Q: The target is a STAS-like domain-containing protein from a Hyphomicrobiales bacterium.

Target sequence: MIRVLDIVPSADTTEQGLALLTHLLRGLRQEGDVVISFDGLRTATPSFVNASFVELLRDYPLEEIKRRVKVVKSTRLINEVIKERLFREAKLRAA

Starting nanobody, numbered sequentially: QVQLVESGGGLVQAGGSLRLSCAASGYIDSDYTIGWFRQAPGKEREGVAAMYIAKGFPLYADSVKGRFTISRDKGKNTVYLQMDSLKPEDTATYYCAAGRGFLAPKGYTQWGQGTQVTVSS

Predicted structure:
């Protein structure tokens, strides 16, 4: 399990998102699911989400990300930003 | 259109070092990644290291992390792969590529012709 606050002090900047991206990619190269905890965070910015979750689309199709990346201990606001940015970008790349 | 030319391959003893260069001619979109890939006979091409150009952000395969370093020369449109503590398992043809992927080959649209790296025991 990856805890966001063990890696970065907040979910605000592109640089913080890139740090998380490294851990997500490492987890996805292994078998099984990647579990990521937002425990202790109430929000995440679009910049953070774009640089972390959205960038996964460079190597992984949307359906694999949805299946293998499990977000836990999150908030509705965080989940909405992740879904909106990820699905929007996947649709644009498919066009 | 960008053209990629690799150089710096060769024969080296285990524990030794090599530095590969990837010279790009033409414009590379800042949203692109320059990646290093390798392919040994009978194996699939695998990502080794990648550099996200706009962010200067490096990525490494687990098998080379701590031994290989990807870097970029801002003025020469060149990406380097410093390969230290080389092992016989690193023997392969090494390719430079440009595209929008990270370590997966399918995200790359431009490829160099490759340079051979042979690591002897």

A: All structures and outcomes here come from computed predictions, not from binding measurements.

Q: What does Y52S with L103E do?

A: Predicted binding is reduced, and no reliable pose emerges. In the starting nanobody, Tyr52 in CDR2 hydrogen-bonds to and rests against target Arg58, while Leu103 in CDR3 lies against target Arg29. Serine shortens one side chain and glutamate charges the other, but their effects cannot be separated. The starting design remains the baseline.

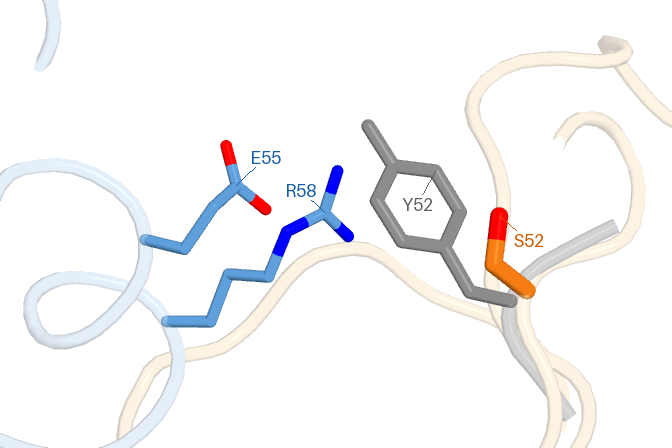
Y52S overlaid on the baseline pose near target Glu55 and Arg58, with the old side chain gray, the new one orange and target residues blue. Here and below, any dashes link polar atoms that lie close in one sampled model; the text goes by what most predictions agree on, which may be fewer bonds.

Q: How does G101D fare?

A: Computed binding goes down, with no dependable placement. Gly101 in CDR3 only grazes target Arg58 and Asp59. An aspartate might repel Asp59 or restrict a loop that needs glycine's flexibility.

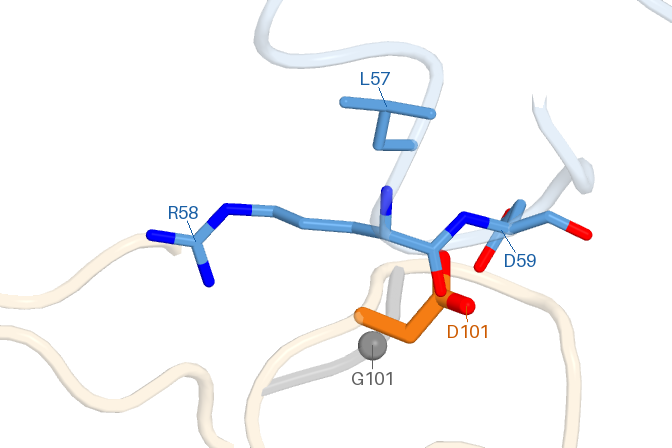
G101D overlaid on the baseline pose near target Leu57, Arg58 and Asp59.

Q: And R100G together with L103Y?

A: The pair is predicted to impair binding, leaving the pose uncertain. Both nanobody residues make backbone hydrogen bonds, Arg100 to target Arg58 and Leu103 to target Asp59. Glycine could loosen the loop, or tyrosine could fit poorly beside target Arg29.

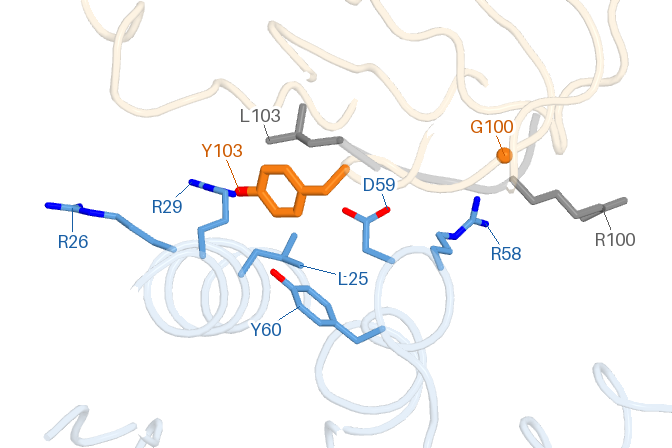
R100G and L103Y overlaid on the baseline pose near target Arg29, Arg58 and Asp59.

Q: What about Y52Q?

A: It brings a predicted loss, and the nanobody cannot be placed with confidence. Glutamine can still hydrogen-bond, so what it lacks may be tyrosine's reach and flat ring against target Arg58.

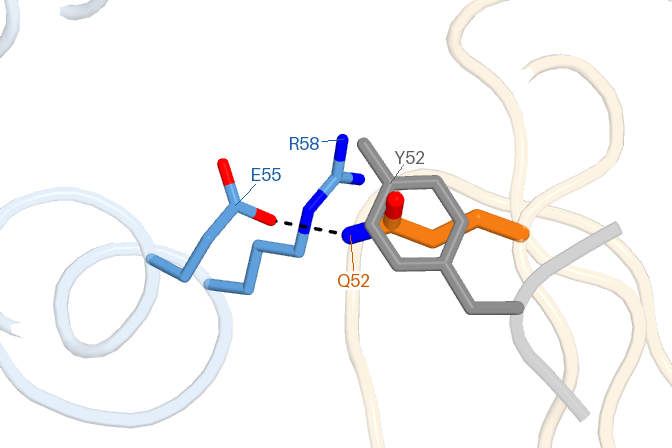
Y52Q beside target Glu55 and Arg58.

Q: What happens with A104W?

A: The modelled interface deteriorates, and no clear pose remains. Ala104 in CDR3 sits against target Asp59 and hydrogen-bonds to it through its own backbone. A rigid, bulky tryptophan may be hard to accommodate there.

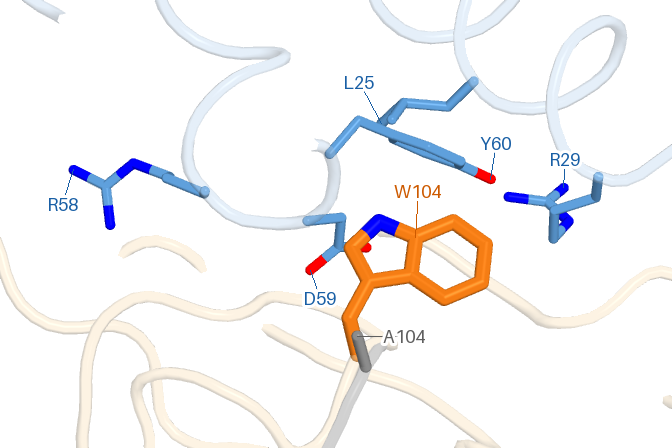
A104W overlaid on the baseline pose near target Arg29, Asp59 and Tyr60.

Q: How does L103D compare?

A: Predicted binding is reduced, without a trustworthy pose. Target Arg29 might seem to invite an acid, but the backbone of nanobody Leu103 also bonds to the acidic Asp59. Aspartate may suffer from that neighbor while giving up leucine's nonpolar contact with Arg29.

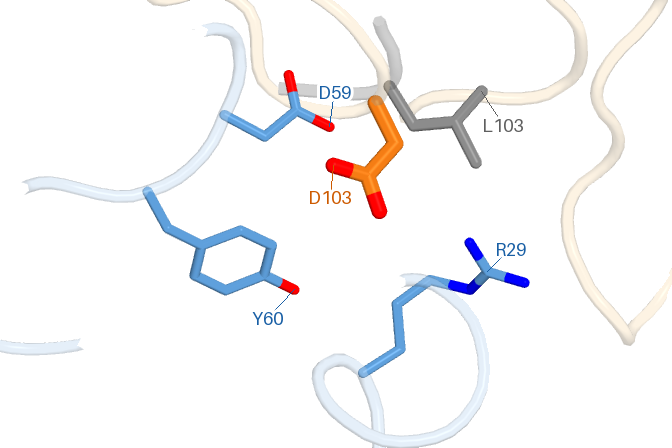
L103D overlaid on the baseline pose near target Arg29, Asp59 and Tyr60.

Q: What does F57Q do?

A: Computed binding goes down, and the pose becomes unreliable. Phe57 in CDR2 leans on Leu18 in a target helix, and a polar amide is probably a poor partner for that hydrophobic surface.

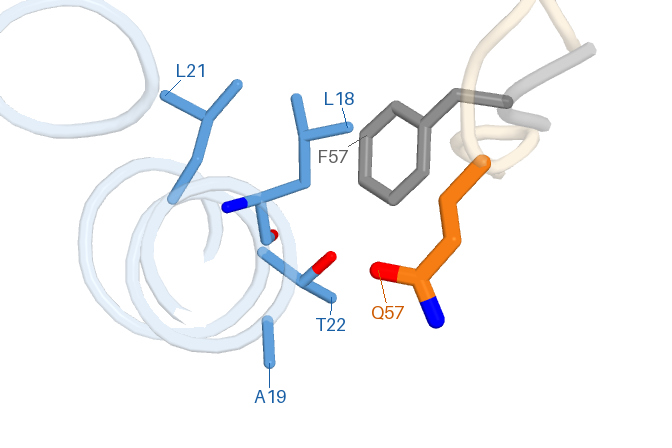
F57Q overlaid on the baseline pose near target Leu18, Leu21 and Thr22.

Q: And F57N?

A: This is also a predicted loss with no settled pose. Asparagine is a shorter amide than glutamine, so the two results suggest that target Leu18 favors a nonpolar ring over either.

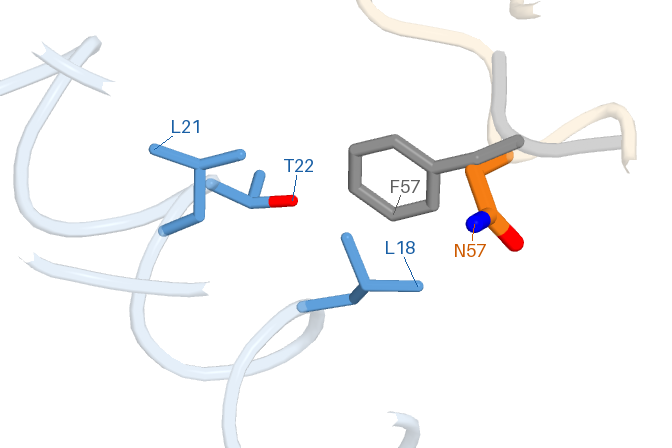
F57N overlaid on the baseline pose near target Leu18, Leu21 and Thr22.

Q: What comes of R100F with F102I?

A: The modelled interface deteriorates, leaving no convincing placement. Phe102 is central to CDR3's contacts, nestling among target Leu21, Leu25, Glu55 and Arg58 while its backbone bonds to Asp59. Isoleucine, branched close to the backbone, may fit badly, though replacing nanobody Arg100 could equally be responsible.

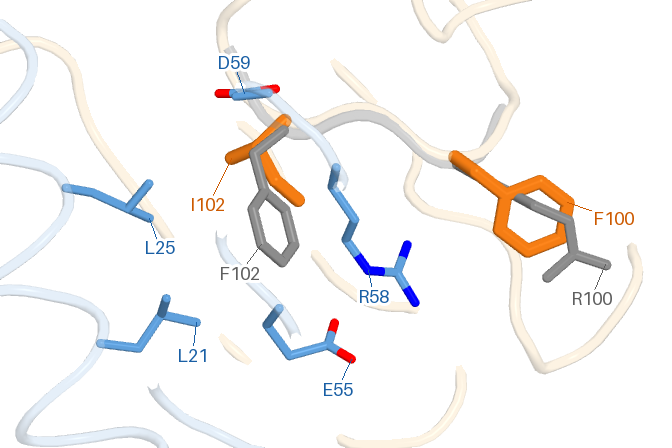
R100F and F102I overlaid on the baseline pose near target Leu21, Leu25 and Arg58.

Q: How does A104R turn out?

A: Predicted binding is improved. Like alanine, Arg104 lies against target Asp59, but it also hydrogen-bonds to that residue's backbone and reaches target Tyr60. A long, flexible hydrogen-bond donor seems to suit this spot better than tryptophan. Elsewhere, nanobody Phe57 picks up target Leu21. This variant becomes the baseline.

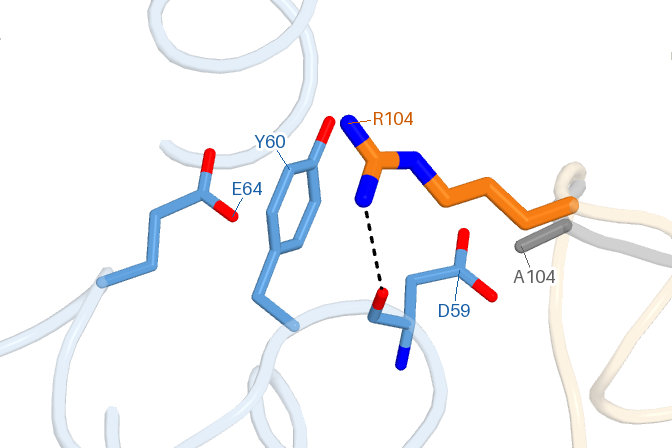
A104R beside target Asp59, Tyr60 and Glu64.

Q: What does G107K do to that baseline?

A: Computed binding goes down. Gly107 in CDR3 has no consistent target contact, whereas lysine rests on target Asp59. Framework Asp62 gains contact with target Arg26, but nanobody Tyr52 loses its packing on target Glu55. These shifts do not clearly explain the loss, and the mutation is not kept.

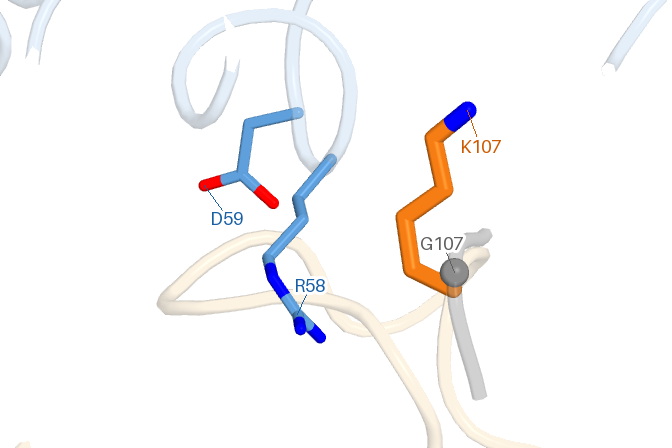
G107K beside target Arg58 and Asp59.

Q: What about R100E?

A: The predicted loss is large, with no reliable pose. Nanobody Arg100 bonds to target Arg58 through its backbone, which glutamate could also do, so that contact alone does not explain the result. Reversing the charge may disturb CDR3 or its approach to the target.

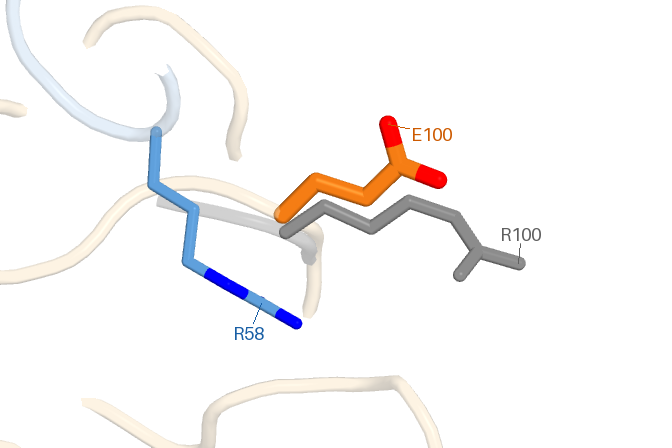
R100E overlaid on the baseline pose near target Arg58.

Q: And K55Y?

A: The modelled interface improves. Lys55 in CDR2 touches target Leu18, while tyrosine covers both Leu18 and Thr14, probably offering this helix a broader, less polar surface. The nanobody's own Tyr60 gains a backbone hydrogen bond to target Arg29, although Phe57 lets go of target Leu21. K55Y joins A104R in the baseline.

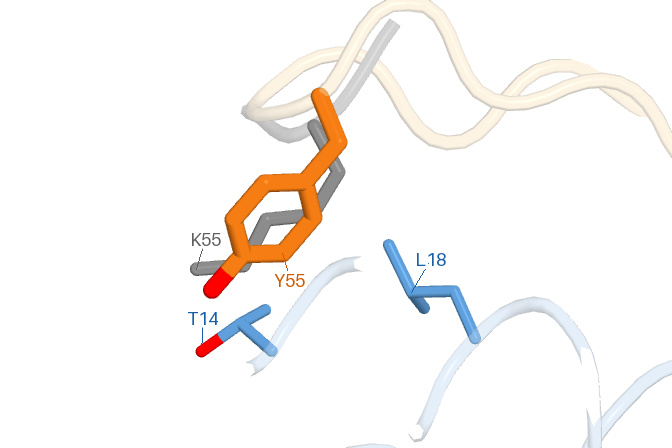
K55Y beside target Thr14 and Leu18.

Q: What happens when Y52R is combined with R100E?

A: Computed binding goes down sharply, and no credible pose is found. In this baseline, nanobody Tyr52 packs against and hydrogen-bonds to both target Glu55 and Arg58. Arginine could attract the first but repel the second. Since R100E alone already gave a large predicted loss, the share due to Y52R is unknown.

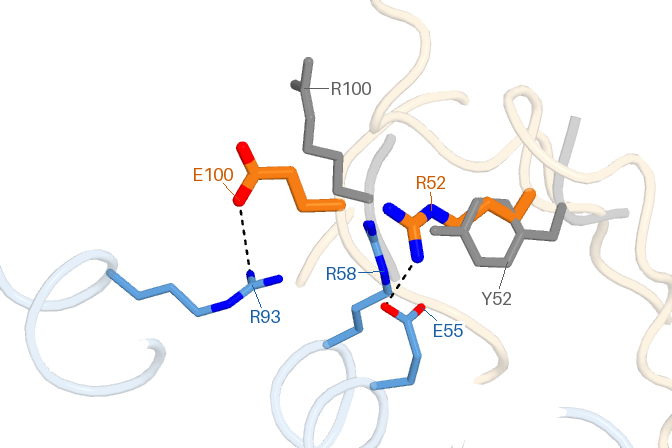
Y52R and R100E beside target Glu55, Arg58 and Arg93.

Q: How does F102L with G107K fare?

A: Together they give a predicted gain and enter the baseline. Leu102 keeps phenylalanine's contacts with target Leu21, Leu25 and Arg58 and the backbone bond to Asp59, and now packs against Asp59 instead of Glu55. Lys107 hydrogen-bonds to the backbone of target Leu57 and lies along Arg58, despite the like-charged Arg93 nearby.

Nanobody Tyr52 leaves target Arg58 and gains Leu21, and nanobody Tyr60 loses its bond to Arg29. The smaller leucine may allow a fit in which lysine is useful. However, F102L is not tested alone, and the earlier G107K variant lacked K55Y, so neither mutation can take the credit.

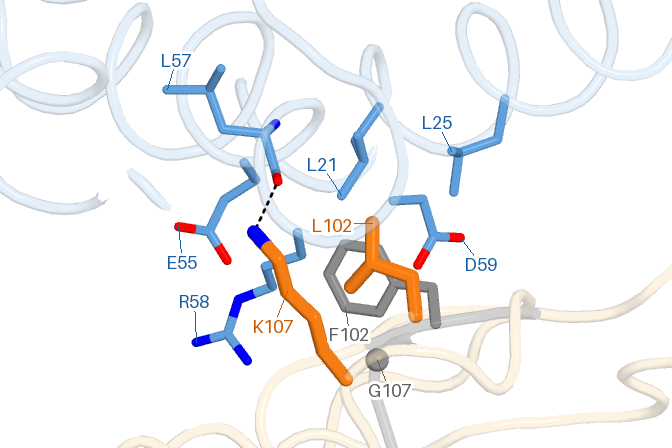
F102L and G107K beside target Leu21, Leu25, Leu57, Arg58 and Asp59.

Q: What do Y52R and R100E do on this baseline?

A: They are predicted to impair binding, though this time a pose forms. Arg52 makes a salt bridge with target Glu55, but gives up tyrosine's contacts with Leu18 and Leu21 and presses against the like-charged Arg58. Glu100 forms a salt bridge with target Arg93 and a backbone bond to Arg58, which Arg100 now only brushes. Nanobody Leu103 also loses target Arg29. The salt bridges apparently do not make up for the lost packing and the repulsion, and the baseline stands.

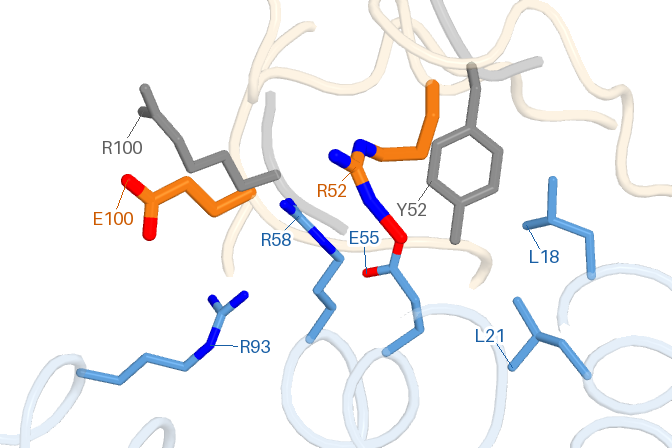
Y52R and R100E beside target Leu18, Leu21, Glu55, Arg58 and Arg93.

Q: Which design is best overall?

A: The one carrying K55Y, F102L, A104R and G107K. Its predicted binding is greatly improved over the start, and its modelled interface is moderately confident.

Final sequence: QVQLVESGGGLVQAGGSLRLSCAASGYIDSDYTIGWFRQAPGKEREGVAAMYIAYGFPLYADSVKGRFTISRDKGKNTVYLQMDSLKPEDTATYYCAAGRGLLRPKKYTQWGQGTQVTVSS

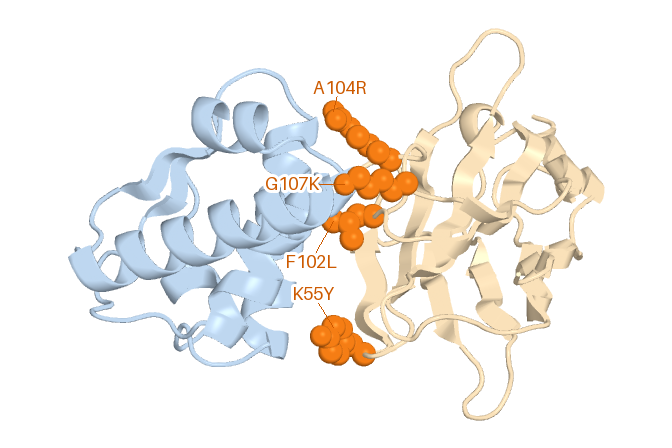
The final complex, with the target pale blue, the nanobody pale orange and the side chains that differ from the start as orange spheres.

Q: What does this target want from a binder?

A: The predictions favor aromatic and nonpolar cover for the target surface formed by Thr14, Leu18, Leu21, Thr22 and Leu25. The nanobody supplies it with Tyr52, Tyr55, Phe57, Leu59 and Leu102, and Tyr52 adds a hydrogen bond to target Glu55.

They also favor hydrogen bonds around target Leu57, Arg58 and Asp59. The backbone of nanobody residues 102 to 104 holds Asp59, while Asp31 in CDR1 forms a salt bridge with Arg58. Leu103 covers target Arg29, and the long Arg104 reaches target Tyr60. Lysine at nanobody position 107 has support only alongside Leu102 and Tyr55.

On the nanobody, the predictions argue against acids at 100, 101 and 103, amides at 52 and 57, and tryptophan at 104. They favor keeping the existing packing over trading it for new salt bridges.